Q: The target is kinesin light chain from Omphalotaceae, possibly just one domain of it.

Target sequence: MLEEEVLLLRKQVIGEQHPNTLTSINNLAMTYHHRGKLEEAEKLGEEVVLLCKQAIGEHHPKTLTSMNNLASIYHTCGKLQEANQLKKQLLLLST

Starting antibody Fv: VH: EVQLVQSGAEVKKPGESLKISCKGSGYGFTLLLIHWVRQAPGQRLEWMGSIRSLGSRTAYNQKFKDRFVFSLDTSVSTAYLQISSLKAEDTAVYYCAREGLLTMQYWGQGTTVTVSS VL: DIQMTQSPSSVSASVGDRVTITCSASQGVDRYVNWYQQKPGKAPKLLIYHASSLQSGVPSRFSGSGSGTDFTLTISSLQPEDFATYYCQYSYGFRVTFGGGTKLEIK

Predicted complex (target, then binder):
């Protein structure tokens, strides 16, 4: 609830692609993950990884964090192939 | 700001095909869900489905799994709705909308399609 | 699939009246219900999101409430510009269902 309002305010004030907006999306994805809202957590987690890669690059620490969080979401959703694929990609990018 | 601009009105005959475009603005337009919504004259809004570029995630309302195809061209920030084998019952206004947060926050102006002999 | 049943299908009211429109889900939908206003010949406009949150730029006379299966949209003091059709919508993940709509006519 509060995180959702913060995200919408940040989108309005500083734009959808600003790093702080991207952080808000990632935090909300993990909040949905924690609350068991797995379909939405997956949707947001996928969106933030791609937005981060485009806005700040795939090697950026925030991008790597978003990828790790998405892997955790996939794992909880039982999408083990997707989780493993992402973990392999994360290892390659973390050098 | 996010703006969605749809292609112009179409007048078609039964059996023909058409392709409606929905051009968006803003960074990553096709990364978020683009919804298609139909409204026949005097009728309710009907969700047709949605699409985004990630994993070619496409969801169709079962009513629209035949003859209706969603696609994207990410290089020009455009979503498309293709309707084949048009029928008179396809006469409607077709809207695109970009998802906000579990909402349809931004809407195109609508594309009026008339199918008649 | 989740069904959204909206009532009434139409209502006539006077400027200044309080108007309440309801929407019932066939299953529990938490708070993932939105409300839209559509004026003739125009695209729908988001009014209320997630049951009770007011979209930016929407007048405060509009309010929403509910969770689970029963939801309401209230206009506290009807204005002439509120003539429109109103739709509730369930939206979660990759699934969307609209209600049948309520046409609000000004007497």
């Amino acid at each position: 609830m509060l995180e959702e309002e913060v995200l919408l305010l940040r989108k309005q004030v500083i734009g959808e692609q600003h790093p702080n907006t991207l952080t808000s999306i990632n935090n909300l994805a993990m909040t949905y993950h924690h609350r068991g809202k797995l379909e939405e957590a997956e949707k947001l987690g996928e969106e933030v990884v791609l937005l981060c890669k485009q806005a700040i690059g795939e090697h950026h620490p925030k991008t790597l964090t978003s990828m790790n969080n998405l892997a955790s979401i996939y794992h909880t959703c039982g999408k083990l192939q997707e989780a493993n694929q992402l973990k392999k990609q994360l290892l390659l990018l973390s050098t | 700001e996010v703006q969605l601009v749809q292609s112009g009105a179409e007048v078609k005959k039964p059996g023909e095909s058409l392709k409606i475009s929905c051009k968006g603005s803003g960074y990553g337009f096709t990364l978020l869900l683009i919804h298609w919504v139909r409204q026949a004259p005097g009728q309710r809004l009907e969700w047709m489905g949605s699409i985004r570029s990630l994993g070619s995630r496409t969801a169709y309302n079962q009513k629209f799994k035949d003859r209706f195809v969603f696609s994207l061209d990410t290089s020009v920030s455009t979503a498309y709705l293709q309707i084949s084998s048009l029928k008179a019952e396809d006469t409607a206004v077709y809207y695109c909308a970009r998802e906000g947060l579990l909402t349809m926050q931004y809407w195109g102006q609508g594309t009026t399609v008339t199918v008649s002999s | 699939d989740i069904q959204m049943t909206q009532s009434p299908s139409s209502v006539s009211a006077s400027v200044g009246d309080r108007v309440t429109i309801t929407c019932s889900a066939s299953q529990g939908v938490d708070r993932y219900v939105n409300w839209y206003q559509q004026k003739p010949g125009k695209a729908p406009k988001l009014l209320i999101y997630h049951a009770s949150s007011l979209q930016s730029g929407v007048p405060s006379r509009f309010s929403g409430s509910g969770s689970g299966t029963d939801f309401t949209l209230t206009i506290s003091s009807l204005q002439p510009e509120d003539f429109a059709t109103y739709y509730c919508q369930y939206s979660y993940g990759f699934r969307v269902t609209f209600g049948g709509g309520t046409k609000l006519e000004i007497k």

A: Every structure and outcome here is computed by a model, and none is measured.

Q: With H: and L: marking the antibody's sequentially numbered heavy and light chains, and target residues unprefixed, what does L:arginine 31 to tyrosine do?

A: Predicted binding is reduced. In CDR-L1, L:Arg31 forms a salt bridge with Glu4, although it also lies near the like-charged Arg35. The tyrosine mutant has no reliable pose, which suggests that the attraction to Glu4 matters more than the repulsion.

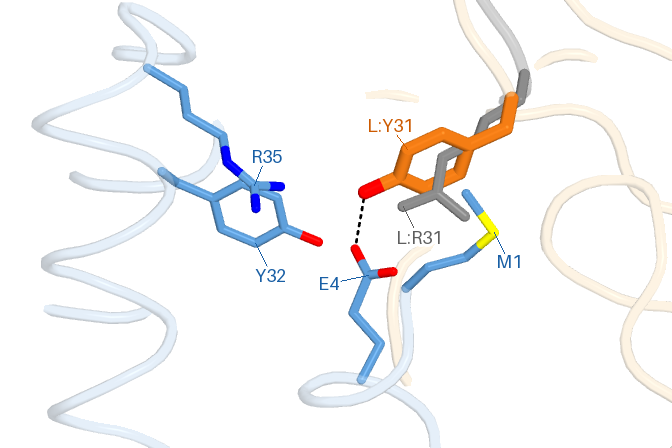
L:arginine 31 to tyrosine near Glu4 and Arg35, with the old side chain gray, the new one orange and target residues blue. Throughout, dashed lines are the polar contacts of just the one model drawn; the text follows the consensus of the predictions, so the two can differ.

Q: What about H:leucine 102 to valine, in CDR-H3?

A: Predicted binding is sharply reduced. H:Leu102 rests against Glu40, and with valine the model cannot place the antibody with confidence. Valine is also hydrophobic, but it is shorter and branches nearer the backbone, so leucine's reach or shape probably matters.

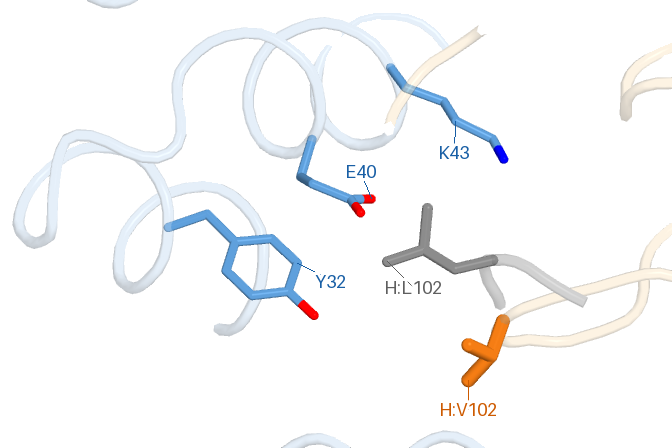
H:leucine 102 to valine, with Tyr32, Glu40 and Lys43.

Q: And H:arginine 57 to tyrosine?

A: It leaves predicted binding greatly reduced. From CDR-H2, H:Arg57 makes salt bridges to Glu42 and Glu46, one helical turn apart, while lying near Lys79. Tyrosine cannot supply a positive charge to that acidic pair, which may be why no dependable pose emerges.

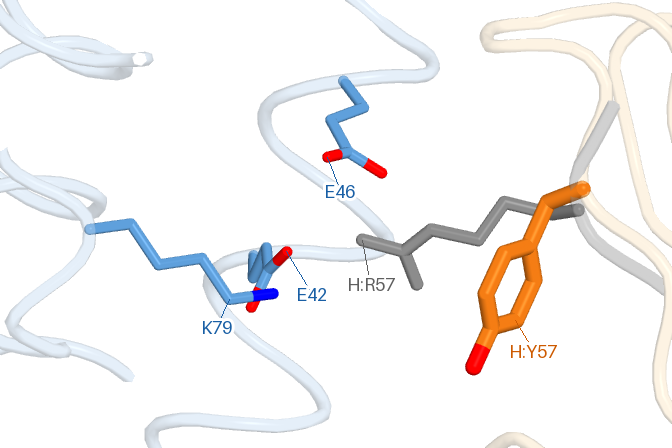
H:arginine 57 to tyrosine, laid onto the earlier pose beside Glu42, Glu46 and Lys79.

Q: In the same loop, how does H:arginine 52 to glutamate fare?

A: Predicted binding is heavily reduced. H:Arg52 pairs with Glu46 and Glu47 and hydrogen bonds to the backbone of Lys43. The substitution would put a negative charge against two others, and the pose becomes uncertain. The starting design remains the current lead.

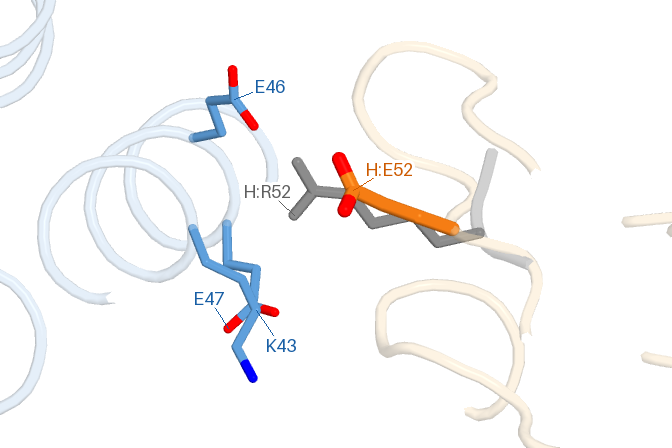
H:arginine 52 to glutamate, overlaid on the earlier pose with Lys43, Glu46 and Glu47.

Q: What happens with H:glycine 55 to serine, also in CDR-H2?

A: Predicted binding is greatly improved, and this mutant becomes the current lead. Glycine has no consistent target contact, whereas the serine hydroxyl hydrogen bonds to Glu46. The pose also shifts. The H:Gly28 backbone now bonds to Gln17, and H:Thr30 touches Leu50 and bonds to Gln54, while L:Asp30 loses its salt bridge with Lys37. The gain may owe as much to this repositioning as to serine's own bond.

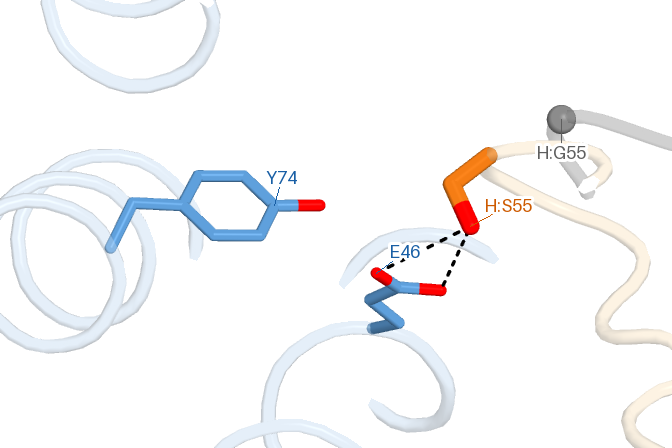
H:glycine 55 to serine, with Glu46 and Tyr74.

Q: From there, what does H:serine 55 to aspartate give?

A: Predicted binding is reduced by a wide margin, with no trustworthy pose. Serine can donate a hydrogen bond to Glu46. Aspartate normally cannot, and its charge would probably repel that glutamate.

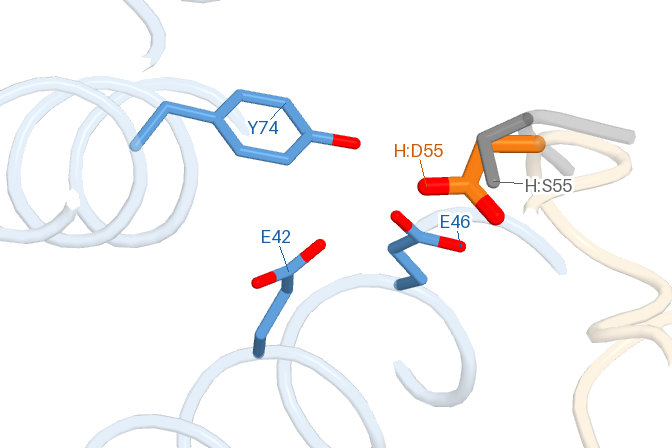
H:serine 55 to aspartate, placed on the earlier pose near Glu42, Glu46 and Tyr74.

Q: Back on the light chain, what about L:arginine 31 to isoleucine?

A: This substitution reduces predicted binding. In the current lead, the arginine lies against Met1 and pairs with Glu4. Isoleucine keeps the Met1 contact but loses the salt bridge. Together with the tyrosine result, that points to positive charge as the useful feature.

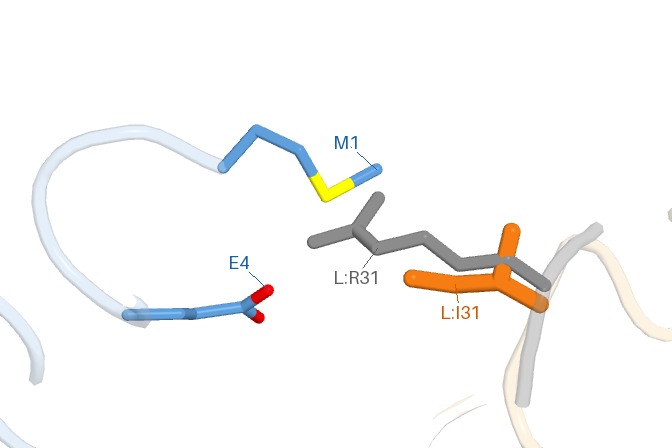
L:arginine 31 to isoleucine, beside Met1 and Glu4.

Q: How does H:glycine 100 to isoleucine compare?

A: Predicted binding is essentially unchanged. This CDR-H3 glycine only grazes Leu8 and Lys11, while isoleucine packs against both. H:Leu101 also picks up Leu7, and H:Arg57 trades contact with Lys79 for Glu82. There is room for a larger side chain, but the extra packing brings no clear benefit, and glycine stays.

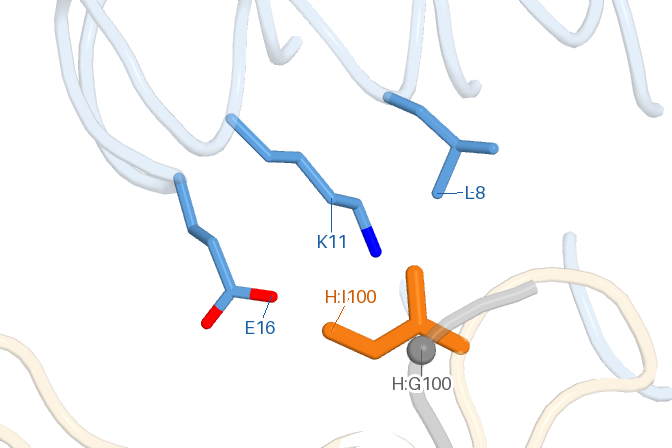
H:glycine 100 to isoleucine, with Leu8, Lys11 and Glu16.

Q: What is the effect of H:leucine 102 to glutamate?

A: Predicted binding is strongly reduced. Leucine's contact with Glu40 gives way to an unreliable pose, plausibly because an acid now faces an acid. Since neutral valine also does poorly, the site seems sensitive to shape as well.

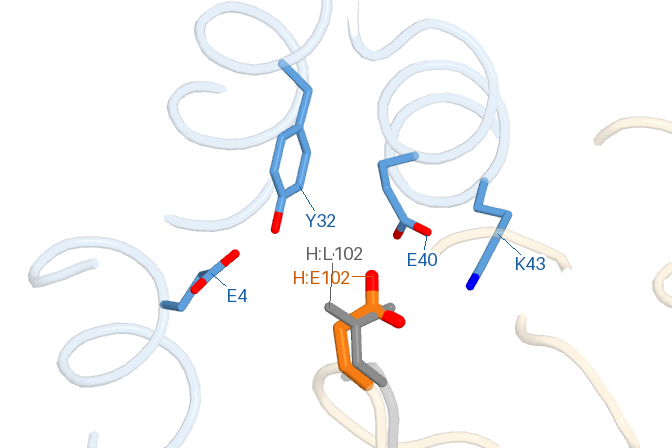
H:leucine 102 to glutamate, superposed on the earlier pose with Glu4, Glu40 and Lys43.

Q: And H:arginine 52 to tyrosine?

A: The mutant shows much reduced predicted binding. In the current lead, H:Arg52 bridges Glu42 and Glu46, with Lys79 nearby. Tyrosine offers bulk and a hydroxyl, yet yields no settled pose. With both an acidic and a neutral replacement faring badly, the positive charge looks important.

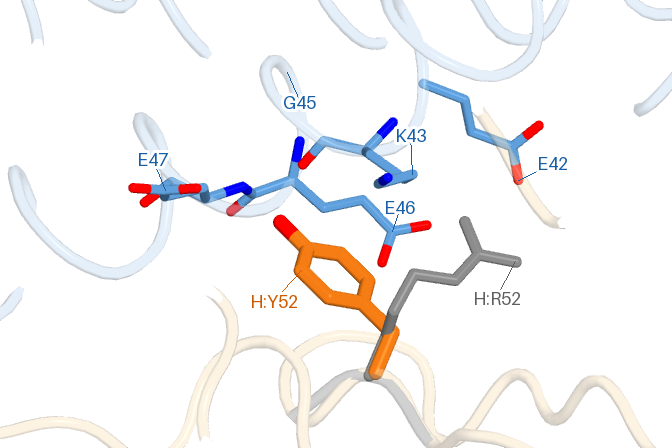
H:arginine 52 to tyrosine, set on the earlier pose beside Glu42, Glu46 and Glu47.

Q: In CDR-L2, what does L:serine 53 to arginine do?

A: It leaves predicted binding about the same. Serine hardly reaches Glu5, whereas arginine lies against it and forms a salt bridge. The contacts do not explain why this adds nothing, though exposed charge pairs often gain little over their interactions with water. The substitution is not kept.

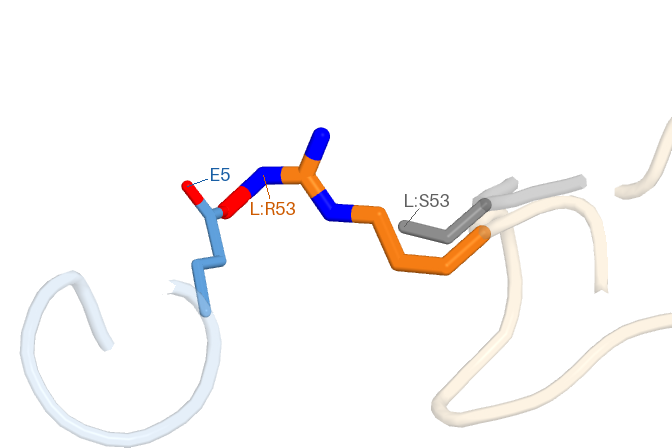
L:serine 53 to arginine, next to Glu5.

Q: What about L:tyrosine 92 to arginine, in CDR-L3?

A: Predicted binding is improved, making this the current lead. Tyrosine rests on Glu40, and arginine forms a salt bridge with it. Meanwhile H:Leu101 moves from Glu4 and Leu8 to Lys11, Glu16 and Ile25, and H:Ser55 loses its bond to Glu46. With so much rearranging, the new charge pair is only one possible cause.

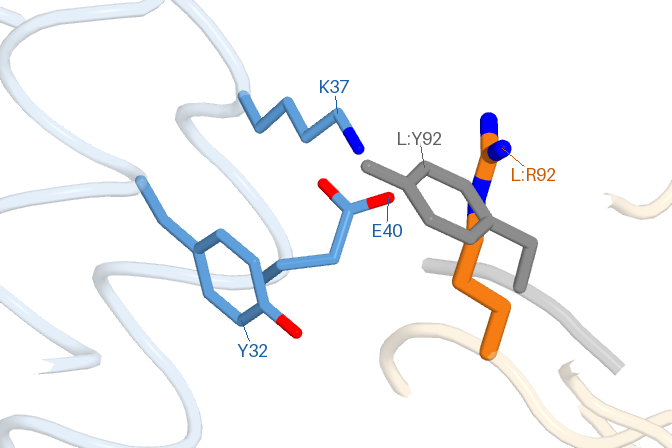
L:tyrosine 92 to arginine, with Tyr32, Lys37 and Glu40.

Q: How does H:glutamine 105 to aspartate turn out?

A: Predicted binding is markedly reduced. H:Gln105, in CDR-H3, hydrogen bonds to Lys11. Aspartate might seem a natural partner for lysine, but it makes no lasting target contact, perhaps because it is too short. H:Leu101 also leaves Lys11 for Glu4 and Leu28, and the bond from H:Gly28 to Gln17 disappears.

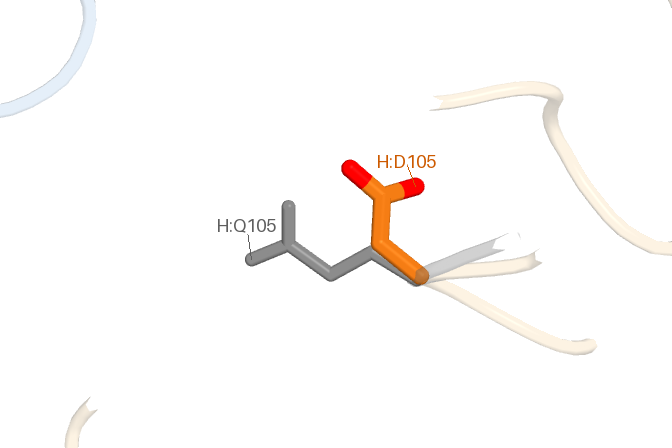
H:glutamine 105 to aspartate, with the old binder laid onto the new pose and no target residue close enough to draw.

Q: And H:arginine 98 to serine, at the start of that loop?

A: Again predicted binding is greatly reduced. H:Arg98 forms a salt bridge with Glu16, in a target loop, despite lying near Lys11. Serine holds on to neither. H:Thr30 gains contacts, but H:Leu101 loses a backbone bond to Glu47, H:Leu102 leaves Glu4, and H:Glu99 comes close to the like-charged Glu47. The arginine may help position the whole loop.

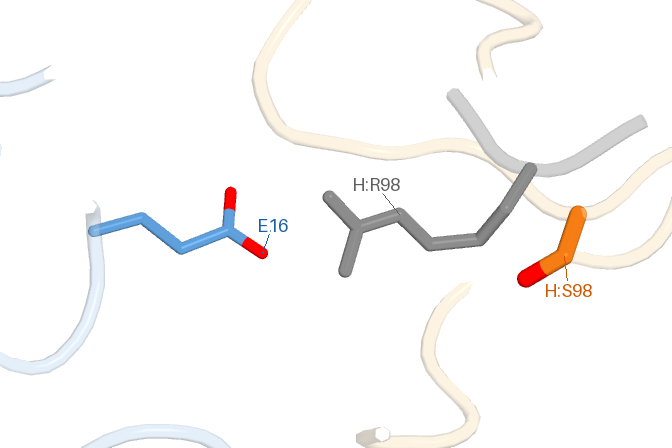
H:arginine 98 to serine, with Glu16.

Q: What follows from L:arginine 92 to glycine?

A: Predicted binding is roughly unchanged, so the current lead keeps arginine. The salt bridge with Glu40 is gone, and glycine only brushes Glu39, Glu40 and Lys43. H:Leu101 shifts from Lys11 and Glu16 to Leu7 and Leu8. Since glycine does about as well as arginine, the earlier gain may come more from removing tyrosine than from adding charge.

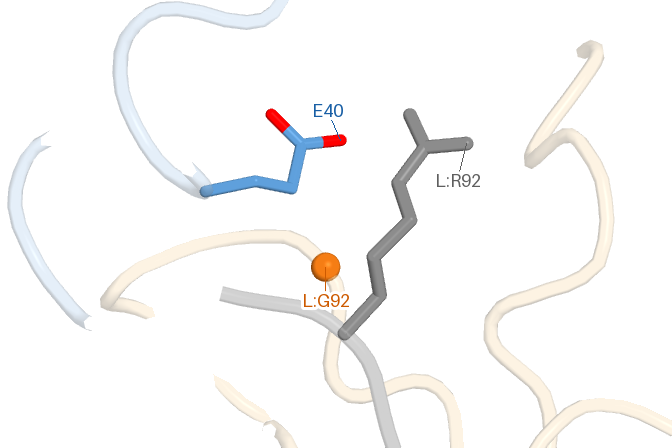
L:arginine 92 to glycine, beside Glu40.

Q: In CDR-H3, what about H:threonine 103 to valine?

A: This improves predicted binding, and the mutant becomes the current lead. Threonine hydrogen bonds to Lys11, whereas the similarly shaped valine only skims Leu8 and Lys11. H:Leu101 gains Leu7, and L:His50 loses Leu8. A nonpolar side chain may sit more comfortably here, but the contacts give no clear explanation.

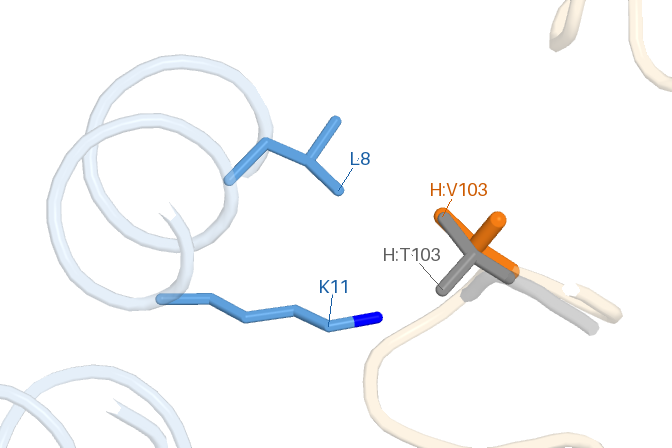
H:threonine 103 to valine, with Leu8 and Lys11.

Q: What does H:serine 55 to arginine do?

A: Predicted binding is reduced, and serine stays. By now serine makes only slight contact with Glu46. Arginine hydrogen bonds to Gln85 instead, while H:Arg57 loses its packing against Glu82 and L:Asp30 its salt bridge with Lys37. Taken with glycine and aspartate, this suggests that a small, neutral, polar side chain fits best.

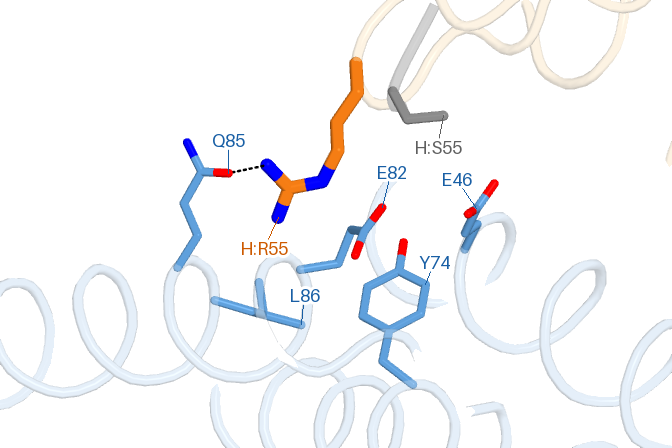
H:serine 55 to arginine, with Glu46, Glu82 and Gln85.

Q: Which design comes out ahead overall?

A: The one carrying H:glycine 55 to serine, L:tyrosine 92 to arginine and H:threonine 103 to valine. Its predicted binding is greatly improved over the start, and its interface is modelled with confidence.

Final sequence: VH: EVQLVQSGAEVKKPGESLKISCKGSGYGFTLLLIHWVRQAPGQRLEWMGSIRSLSSRTAYNQKFKDRFVFSLDTSVSTAYLQISSLKAEDTAVYYCAREGLLVMQYWGQGTTVTVSS VL: DIQMTQSPSSVSASVGDRVTITCSASQGVDRYVNWYQQKPGKAPKLLIYHASSLQSGVPSRFSGSGSGTDFTLTISSLQPEDFATYYCQYSRGFRVTFGGGTKLEIK

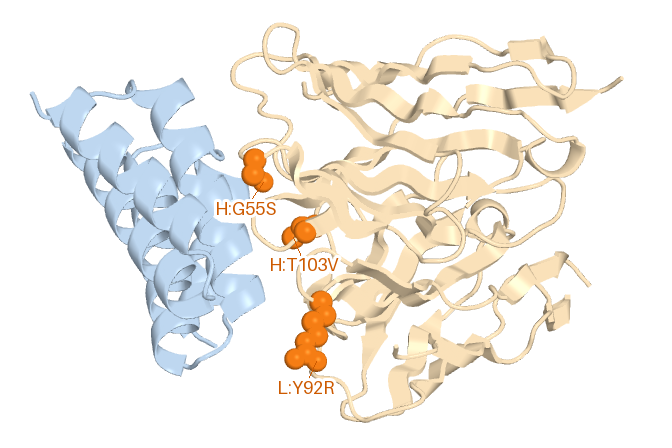
The whole final complex, with the target pale blue, the binder pale orange and side chains that differ from the start as orange spheres.

Q: So what does this target want from a binder?

A: The predictions favor arginines facing its glutamates. In the final model, H:Arg52 pairs with Glu42 and Glu46, H:Arg57 with Glu82, H:Arg98 with Glu16, and L:Arg31 with Glu4. Every replacement tried at these positions reduces predicted binding. They also favor leucine at H:102, which ends up against Glu4 and Leu44, and glutamine at H:105 to reach Lys11. Serine is preferred at H:55 and valine at H:103, while arginine or glycine serves at L:92.

Other contacts support the model but are untested by substitution. H:Leu32 and H:Leu54 cover the patch around Leu50, H:Leu101 lies against Leu7 and Ile25, and H:Glu99 and L:Asp30 pair with Lys43 and Lys37.

The predictions argue against acids at H:52, H:55 and H:102, where they would face the target's acidic helix, and against aspartate at H:105 or arginine at H:55. Extra contacts alone are not enough either, since added packing at H:100 and a new salt bridge at L:53 both leave predicted binding about where it is.